A minibinder against a Phytophthora GST N-terminal domain-containing protein

Target sequence: MADTTSQQPKLYIYDFCPFSCRARVALGLKKVKYNVIFMAFNDVATPTSLVGTKAAPIFVPVGESPFTESWDVVSYVDKHYGDSPHH

Starting binder, 94 residues: QNSSSSLYEQYKKIFDGLDALIPLAEKILKAKKKRKENKEEAKIEINKTIKKLKKKVKKYRKEFKKFVKDDKEFLKLLENVFDIMLKWAYSQKQ

Predicted complex (target, then binder):
Amino acid sequence: MADTTSQQPKLYIYDFCPFSCRARVALGLKKVKYNVIFMAFNDVATPTSLVGTKAAPIFVPVGESPFTESWDVVSYVDKHYGDSPHH
Amino acid sequence: QNSSSSLYEQYKKIFDGLDALIPLAEKILKAKKKRKENKEEAKIEINKTIKKLKKKVKKYRKEFKKFVKDDKEFLKLLENVFDIMLKWAYSQKQ
Repeated sequence: MADTTSQQPKLYIYDFCPFSCRARVALGLKKVKYNVIFMAFNDVATPTSLVGTKAAPIFVPVGESPFTESWDVVSYVDKHYGDSPHH
Repeated sequence: QNSSSSLYEQYKKIFDGLDALIPLAEKILKAKKKRKENKEEAKIEINKTIKKLKKKVKKYRKEFKKFVKDDKEFLKLLENVFDIMLKWAYSQKQ
């Protein structure tokens, strides 16, 4: 019925990247619908264009700037999805 | 610092289990970097570390199933996360 792919947050990871596990778990616990975008192991251009350096995971919320660091993704997901406190 | 109602605090067992697994993944990557210097010793270290990772995954797979048994969608996610981590680790033997 609806195409939600272009309207979903994105998680950029290298294929089989164990360091993305925290971000995937947090998104799953909050039942967030998102797209996983796999970067080839030698892809430096994509992460550099997004966050200024080779890094993963990279999270891109809808309408927000990309950012990295798996614990920062956990904090963001906790705050902005589900029953997060309002500031 | 997270409050007692934060996502981390609510699911501490799951995040702590992941935190125990990630250093083993880092150890595998470090051993891979040393393959240029000593192939045989790096191979032994990688295999040893994969065995430790498999044991911890087996333990946490059991514990997490008990903890979140009523959430089928999340259990599927957890199984996928563990499967990807083990496949990744095994691929490092080469």

The site was largely helical. On the target, P18, F19, C21, V25, A26, G28, L29, W71 and V74 formed a mostly nonpolar surface, with charged R22, R24, K30, K31 and D78 alongside and a loop carrying F16 and C17. The binder met it mainly through helices 1, 2 and 4. All structures and outcomes described here were computed, and none was measured.

Candidate 1. The mutations E to K at position 73, F to Y at 74, L to F at 77 and K to S at 87 were evaluated together, and the prediction was strongly unfavorable. No reliable bound arrangement emerged. Binder E73 had formed a salt bridge with target K31, so lysine may have brought repulsion, while larger rings at 74 and 77 may have crowded target G28. The starting design was retained.

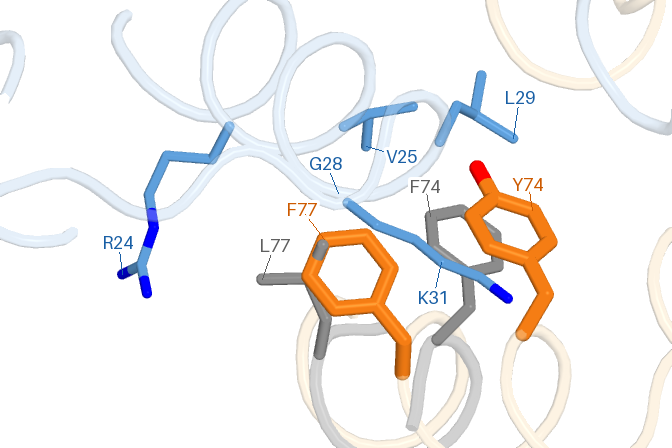
F to Y at 74 and L to F at 77 near target R24, V25, G28, L29 and K31, with old side chains gray, new ones orange and target residues blue. The close-ups each come from a single predicted structure, whose polar contacts are dashed; a bond that most other predictions lack is treated as absent in the text.

Candidate 2. With I to V at position 84 and W to F at 88, predicted binding was enhanced. Binder I84 had only grazed the target, whereas V84 packed against its F16 and C17. Binder F88 kept target P18 but gave up tryptophan's packing and backbone hydrogen bond with F16. Smaller side chains perhaps let helix 4 sit closer to this loop. This became the best design so far.

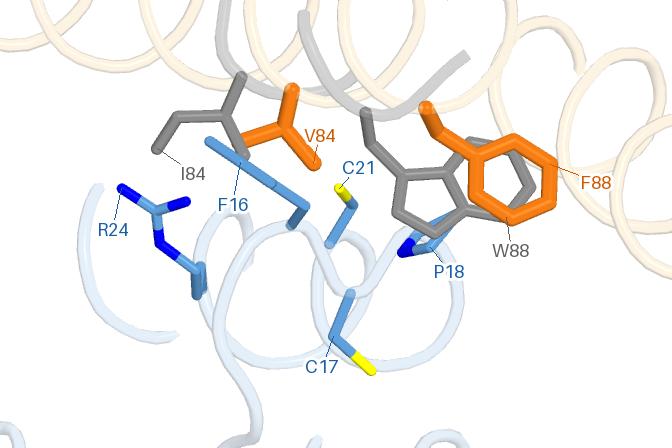
I to V at 84 and W to F at 88 beside target F16, C17, P18, C21 and R24.

Candidate 3. L to R at position 18, A to P at 25, E to K at 26 and L to Y at 77 were predicted to weaken binding greatly. The binder shifted. Its Y77 made hydrogen bonds to target Y34 and the R24 backbone, but position 18 lost target C21, R22 and V25, and position 26 lost F19. Arginine probably suited that patch poorly, and proline may have distorted helix 2.

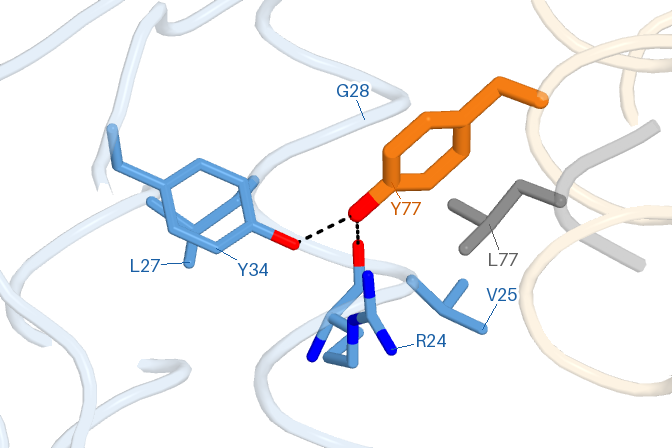
L to Y at 77 with target R24, V25, L27, G28 and Y34.

Candidate 4. For N to L at position 2, Y to I at 8, D to M at 19 and K to F at 87, the computed verdict was strongly unfavorable. The complex could not be modelled with confidence. Methionine could not replace the salt bridge from binder D19 to target R22, a plausible cost, although the side chains facing target W71 and F16 had also changed.

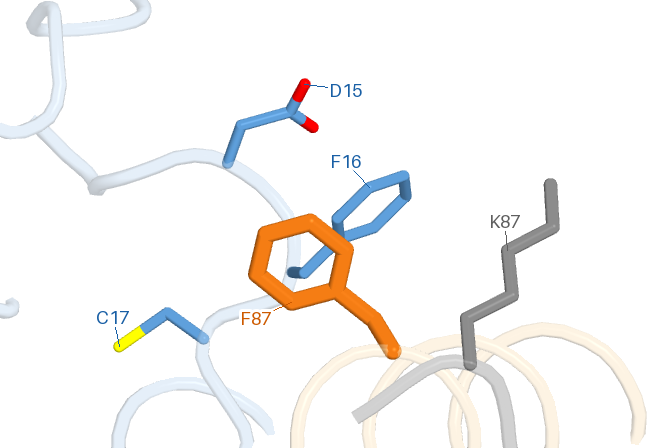
K to F at 87 near target D15, F16 and C17, with the variant laid onto the earlier pose.

Candidate 5. With Y to R at position 11, F to A at 15, L to V at 18 and V to I at 84 in place, expected binding was far weaker than for the best design so far. Binder F15 had spanned target V25, A26, L29, W71 and V74, and alanine held none of them. Binder L7 also lost its packing on target A26, L29 and K30. Removing the ring probably hollowed out the nonpolar interface.

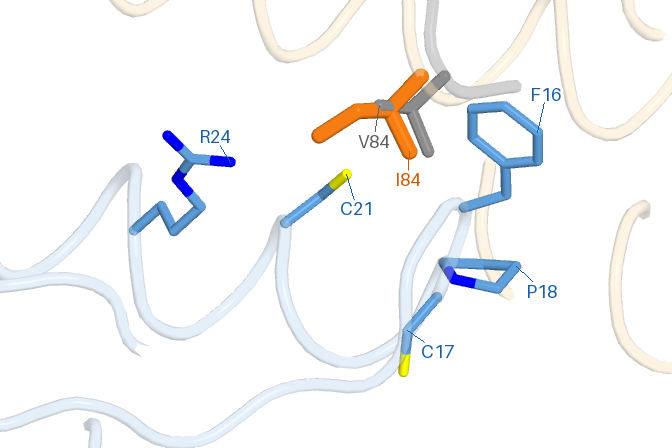
V to I at 84 beside target F16, C17, P18, C21 and R24.

Candidate 6. The predicted effect of Y to V at position 8, F to M at 74, M to F at 85 and S to V at 91 was favorable. Binder V8 still met target W71, M74 kept target G28 and L29 while releasing V25, and F85 covered target P18 and C21. Binder V91 made no lasting contact, but V84 now reached P18 and C21 too. Snugger seating of helix 4 may explain the gain, though no single mutation could be credited. All four were carried forward.

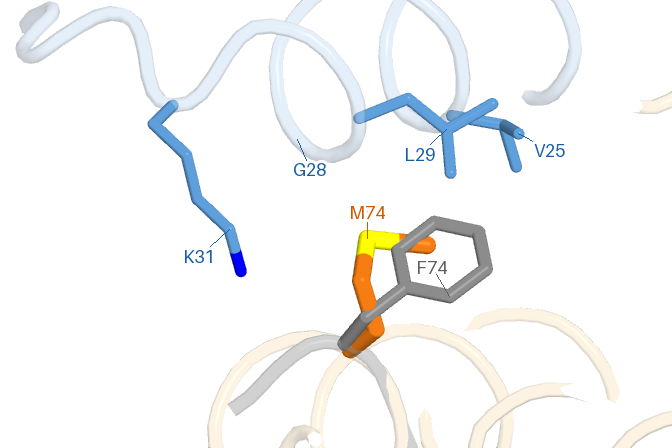
F to M at 74 against target V25, G28, L29 and K31.

Candidate 7. F to Y at position 15, D to L at 71, F to S at 85 and K to F at 87 were assessed, and the computed call was strongly unfavorable. No dependable complex was obtained. The set put a hydroxyl on the binder ring facing target A26, L29 and V74, removed a charge paired with target K31, and took away the ring covering target P18 and C21. Any of these could have contributed.

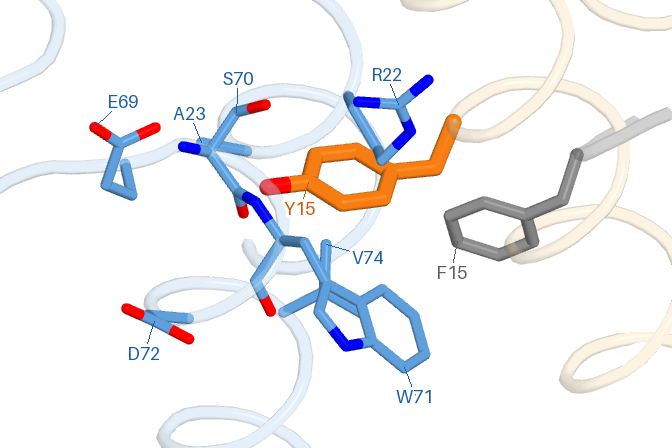
F to Y at 15 near target R22, A23, E69, S70, W71, D72 and V74, with the variant laid onto the earlier pose.

Candidate 8. With Q to K at position 10 and A to G at 89 applied, predicted binding was maintained. Neither position held the target before or after, which probably explains the tolerance. The mutations were not kept.

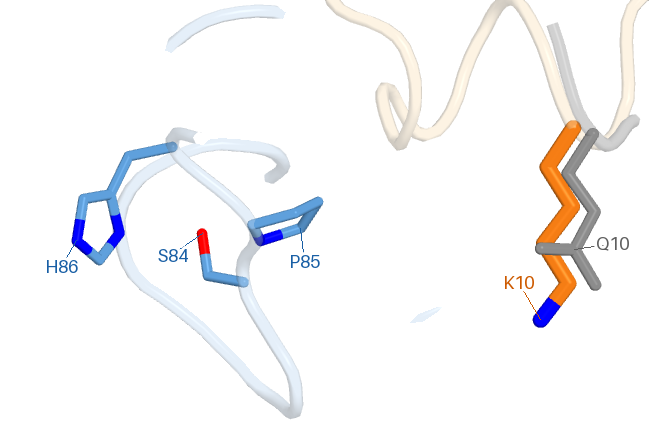
Q to K at 10 with target S84, P85 and H86.

Candidate 9. E to N at position 26, D to Y at 71 and E to A at 73 were predicted to weaken binding sharply. The binder's placement became uncertain. Its D71 and E73 had both paired with target K31, and leaving that lysine without either acid was a likely cost. The shorter side chain at 26 may also have lost target F19.

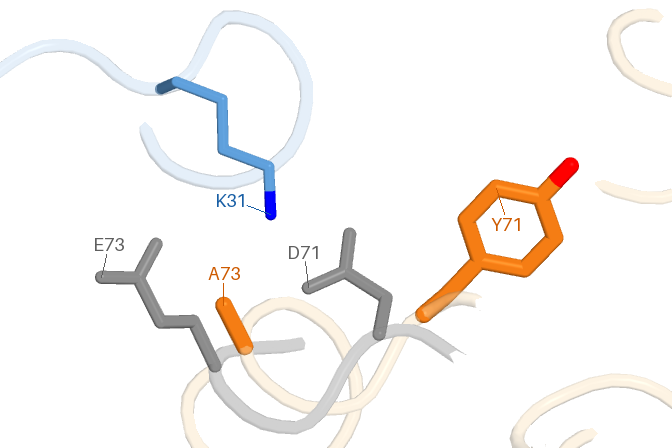
D to Y at 71 and E to A at 73 near target K31, with the variant laid onto the earlier pose.

Candidate 10. For A to E at position 25 with L to F at 77, the forecast was unfavorable. Binder E25 still met target P18 and F19, but placed a charge against nonpolar rings. Position 77 moved from target R24 to V25 and G28, and binder E73 lost its salt bridge to target K31. New packing elsewhere apparently did not compensate.

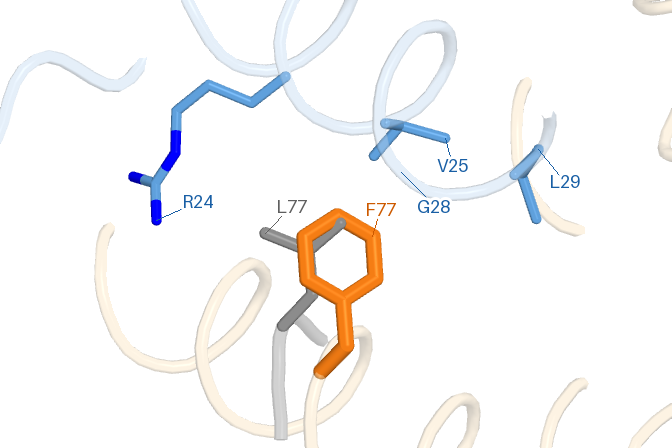
L to F at 77 beside target R24, V25, G28 and L29.

Candidate 11. With S to P at position 6, K to M at 87 and V to I at 91 in place, expected binding was about the same. Binder M87 packed on target F16 as lysine had, and I91 joined it, while proline gave up the backbone hydrogen bond to target D78. These changes either offset each other or mattered little, and none was adopted.

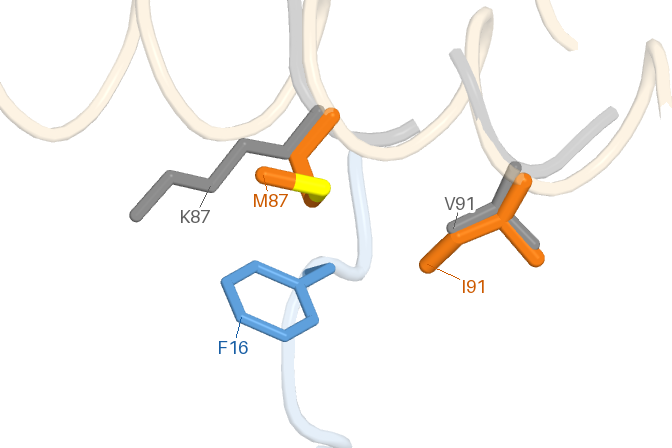
K to M at 87 and V to I at 91 beside target F16.

Candidate 12. The modelled effect of N to D at position 2, Y to H at 11, L to V at 18 and E to F at 26 was unfavorable. Binder D2 remained unengaged, while H11 and F26 kept target L29 and F19, respectively. Binder V18 retained target C21 but lost R22 and V25, suggesting that leucine's extra reach was useful.

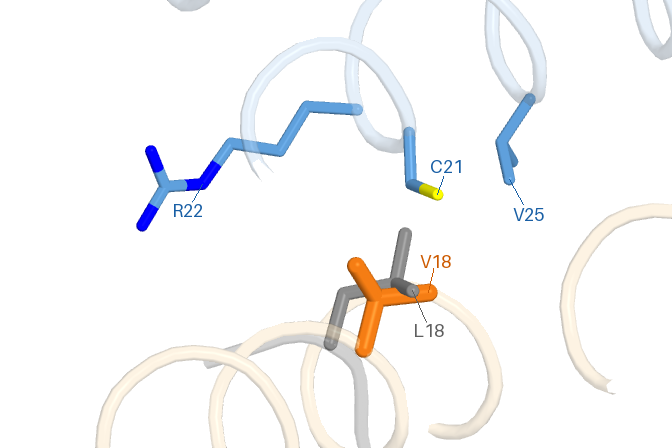
L to V at 18 with target C21, R22 and V25.

Candidate 13. Q to E at position 10 and V to T at 84 were evaluated, and the prediction was neutral. Position 10 stayed out of contact. Threonine, shaped much like valine, kept target F16, C17 and C21 and traded P18 for a hydrogen bond to R24, seemingly an even exchange. Valine was retained.

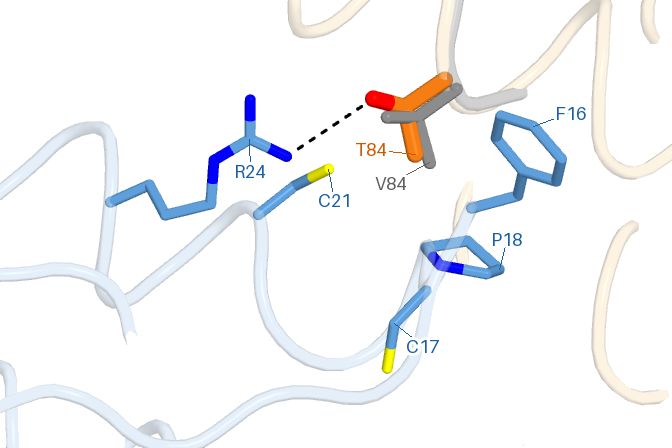
V to T at 84 among target F16, C17, P18, C21 and R24.

Candidate 14. With L to Y at position 7, Y to L at 11, I to F at 14 and F to M at 85 applied, predicted binding was greatly reduced. Binder Y7 lost target A26, and F15 lost both A26 and L29, although F14 and F15 now met target V25. Binder L11 and M85 kept their partners. The new rings may have displaced F15 from its seat.

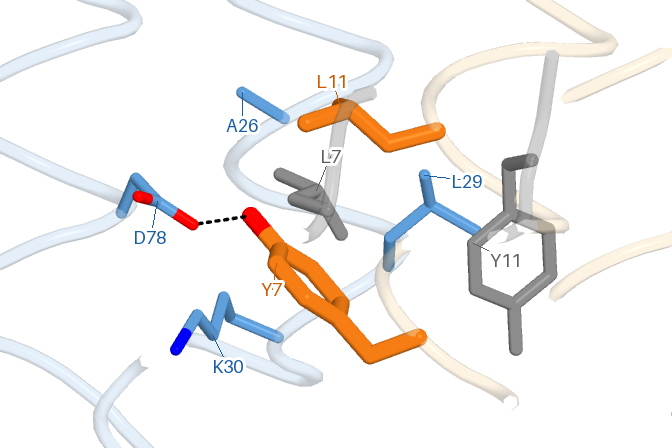
L to Y at 7 and Y to L at 11 near target A26, L29, K30 and D78, with the old binder laid onto the new pose.

Candidate 15. S to G at position 6, D to E at 19, M to F at 74 and F to Y at 85 were predicted to weaken binding. Earlier contacts survived and others appeared: binder E19 reached target W71, F74 reached target V25, and Y85 donated a hydrogen bond to the target's P18 backbone. The contacts did not explain the decline.

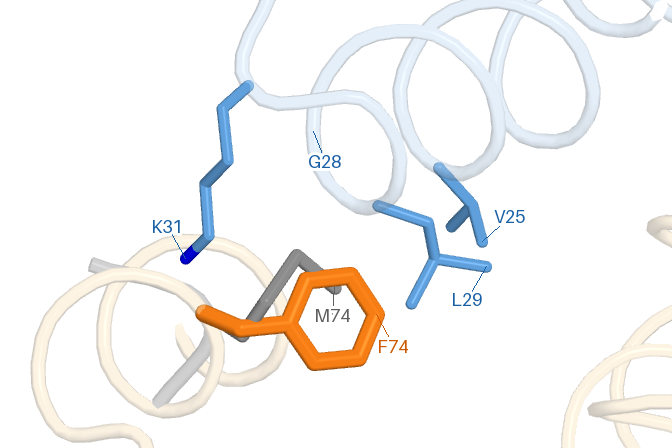
M to F at 74 beside target V25, G28, L29 and K31.

Candidate 16. For N to P at position 2, S to P at 6 and E to D at 73, the computed verdict was favorable. Binder P2 and Q1 now packed against target W71, while P6 and D73 only brushed target D78 and K31, giving up a hydrogen bond and a salt bridge. Proline packs well on aromatic rings and restricts the backbone, so an ordered N-terminus may have supplied the gain. This became the best design so far.

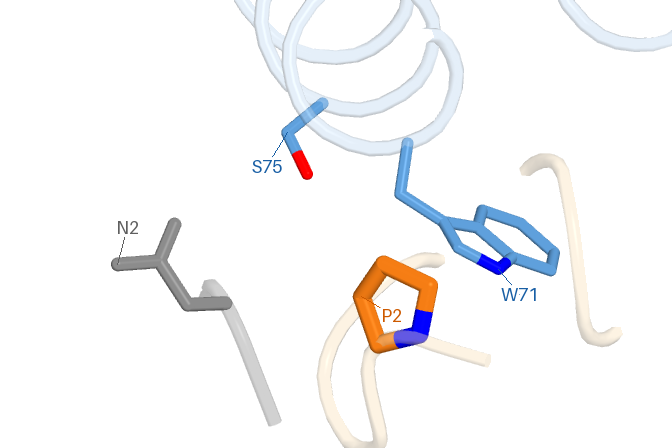
N to P at 2 near target W71 and S75, with the old binder laid onto the new pose.

Candidate 17. With F to A at position 15, E to D at 26 and D to S at 73 in place, expected binding was far weaker. Alanine again abandoned the patch around target A26, L29, W71 and V74, probably the main loss. Binder Q1 left target W71 and D26 scarcely reached target F19, while S73 gained a hydrogen bond to target K31.

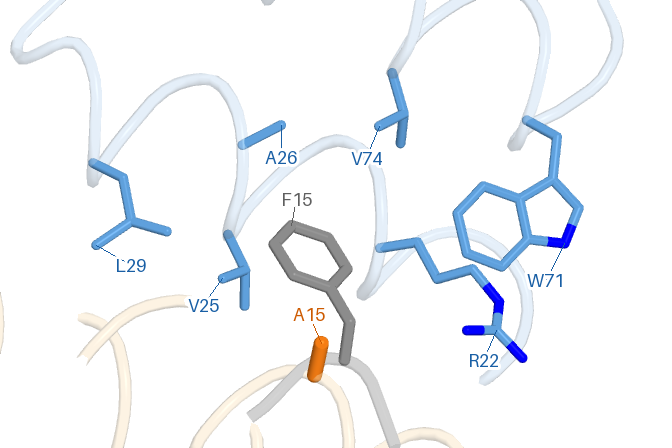
F to A at 15 facing target R22, V25, A26, L29, W71 and V74.

Candidate 18. The predicted effect of K to P at position 13, K to R at 27 and K to L at 93 was neutral. None engaged the target in either form, and even proline near the start of helix 2 was apparently tolerated. The best design so far stood.

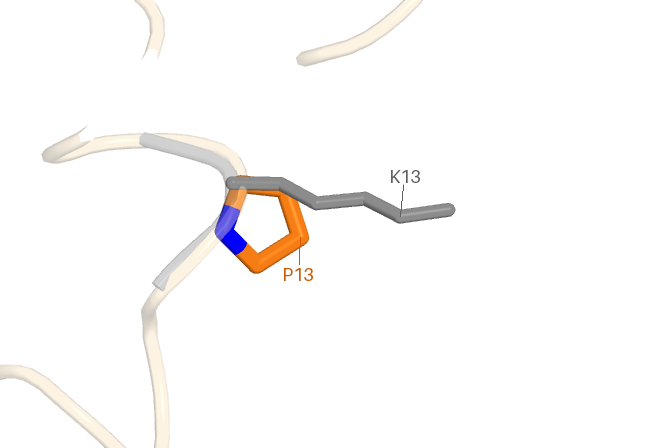
K to P at 13, with no target residue close enough to draw.

Candidate 19. Q to N at position 1 and V to I at 84 were assessed, and the computed call was neutral. Binder N1 lost target W71, I84 exchanged target P18 for R24, and D73 formed a salt bridge with target K31. Neither mutation was kept. The result suggested that valine alone might not account for the gain in candidate 2.

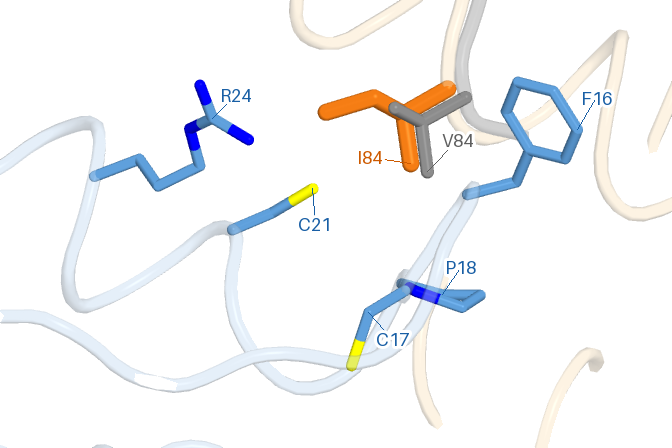
V to I at 84 among target F16, C17, P18, C21 and R24.

The overall best was candidate 16, which also carried the mutations of candidates 2 and 6. Its interface was modelled confidently, and its predicted binding was far better than that of the starting design.

Final sequence: QPSSSPLVEQYKKIFDGLDALIPLAEKILKAKKKRKENKEEAKIEINKTIKKLKKKVKKYRKEFKKFVKDDKDMLKLLENVFDVFLKFAYVQKQ

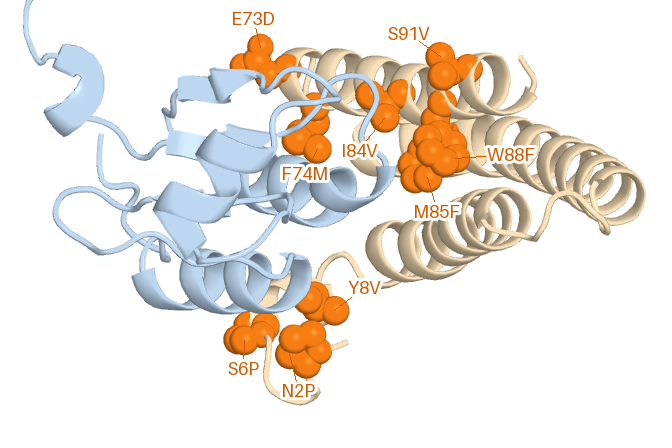
The final complex, with the target pale blue, the binder pale orange and side chains differing from the start as orange spheres.

The predictions favored a closely fitted nonpolar interface, although grouped mutations left individual contributions uncertain. On the binder, this meant phenylalanine at 15 against target A26, L29, W71 and V74, flanked by L7, Y11 and L18, with I22, A25 and E26 around target F19. Helix 4 did best with methionine at 74 over target G28 and L29, a β-branched residue at 84 by target F16 and C17, and phenylalanines at 85 and 88 on target P18. Proline at 2 and valine at 8 suited target W71.

The favored designs also kept acids at binder positions 19 and 71, facing target R22 and K31, while the salt bridge from 73 seemed less necessary. The predictions argued against sets that shrank binder positions 15 or 18, put aromatic rings at 77, placed proline or charge at 25, or removed the acids near target R22 and K31. Added contacts alone did not ensure better predicted binding.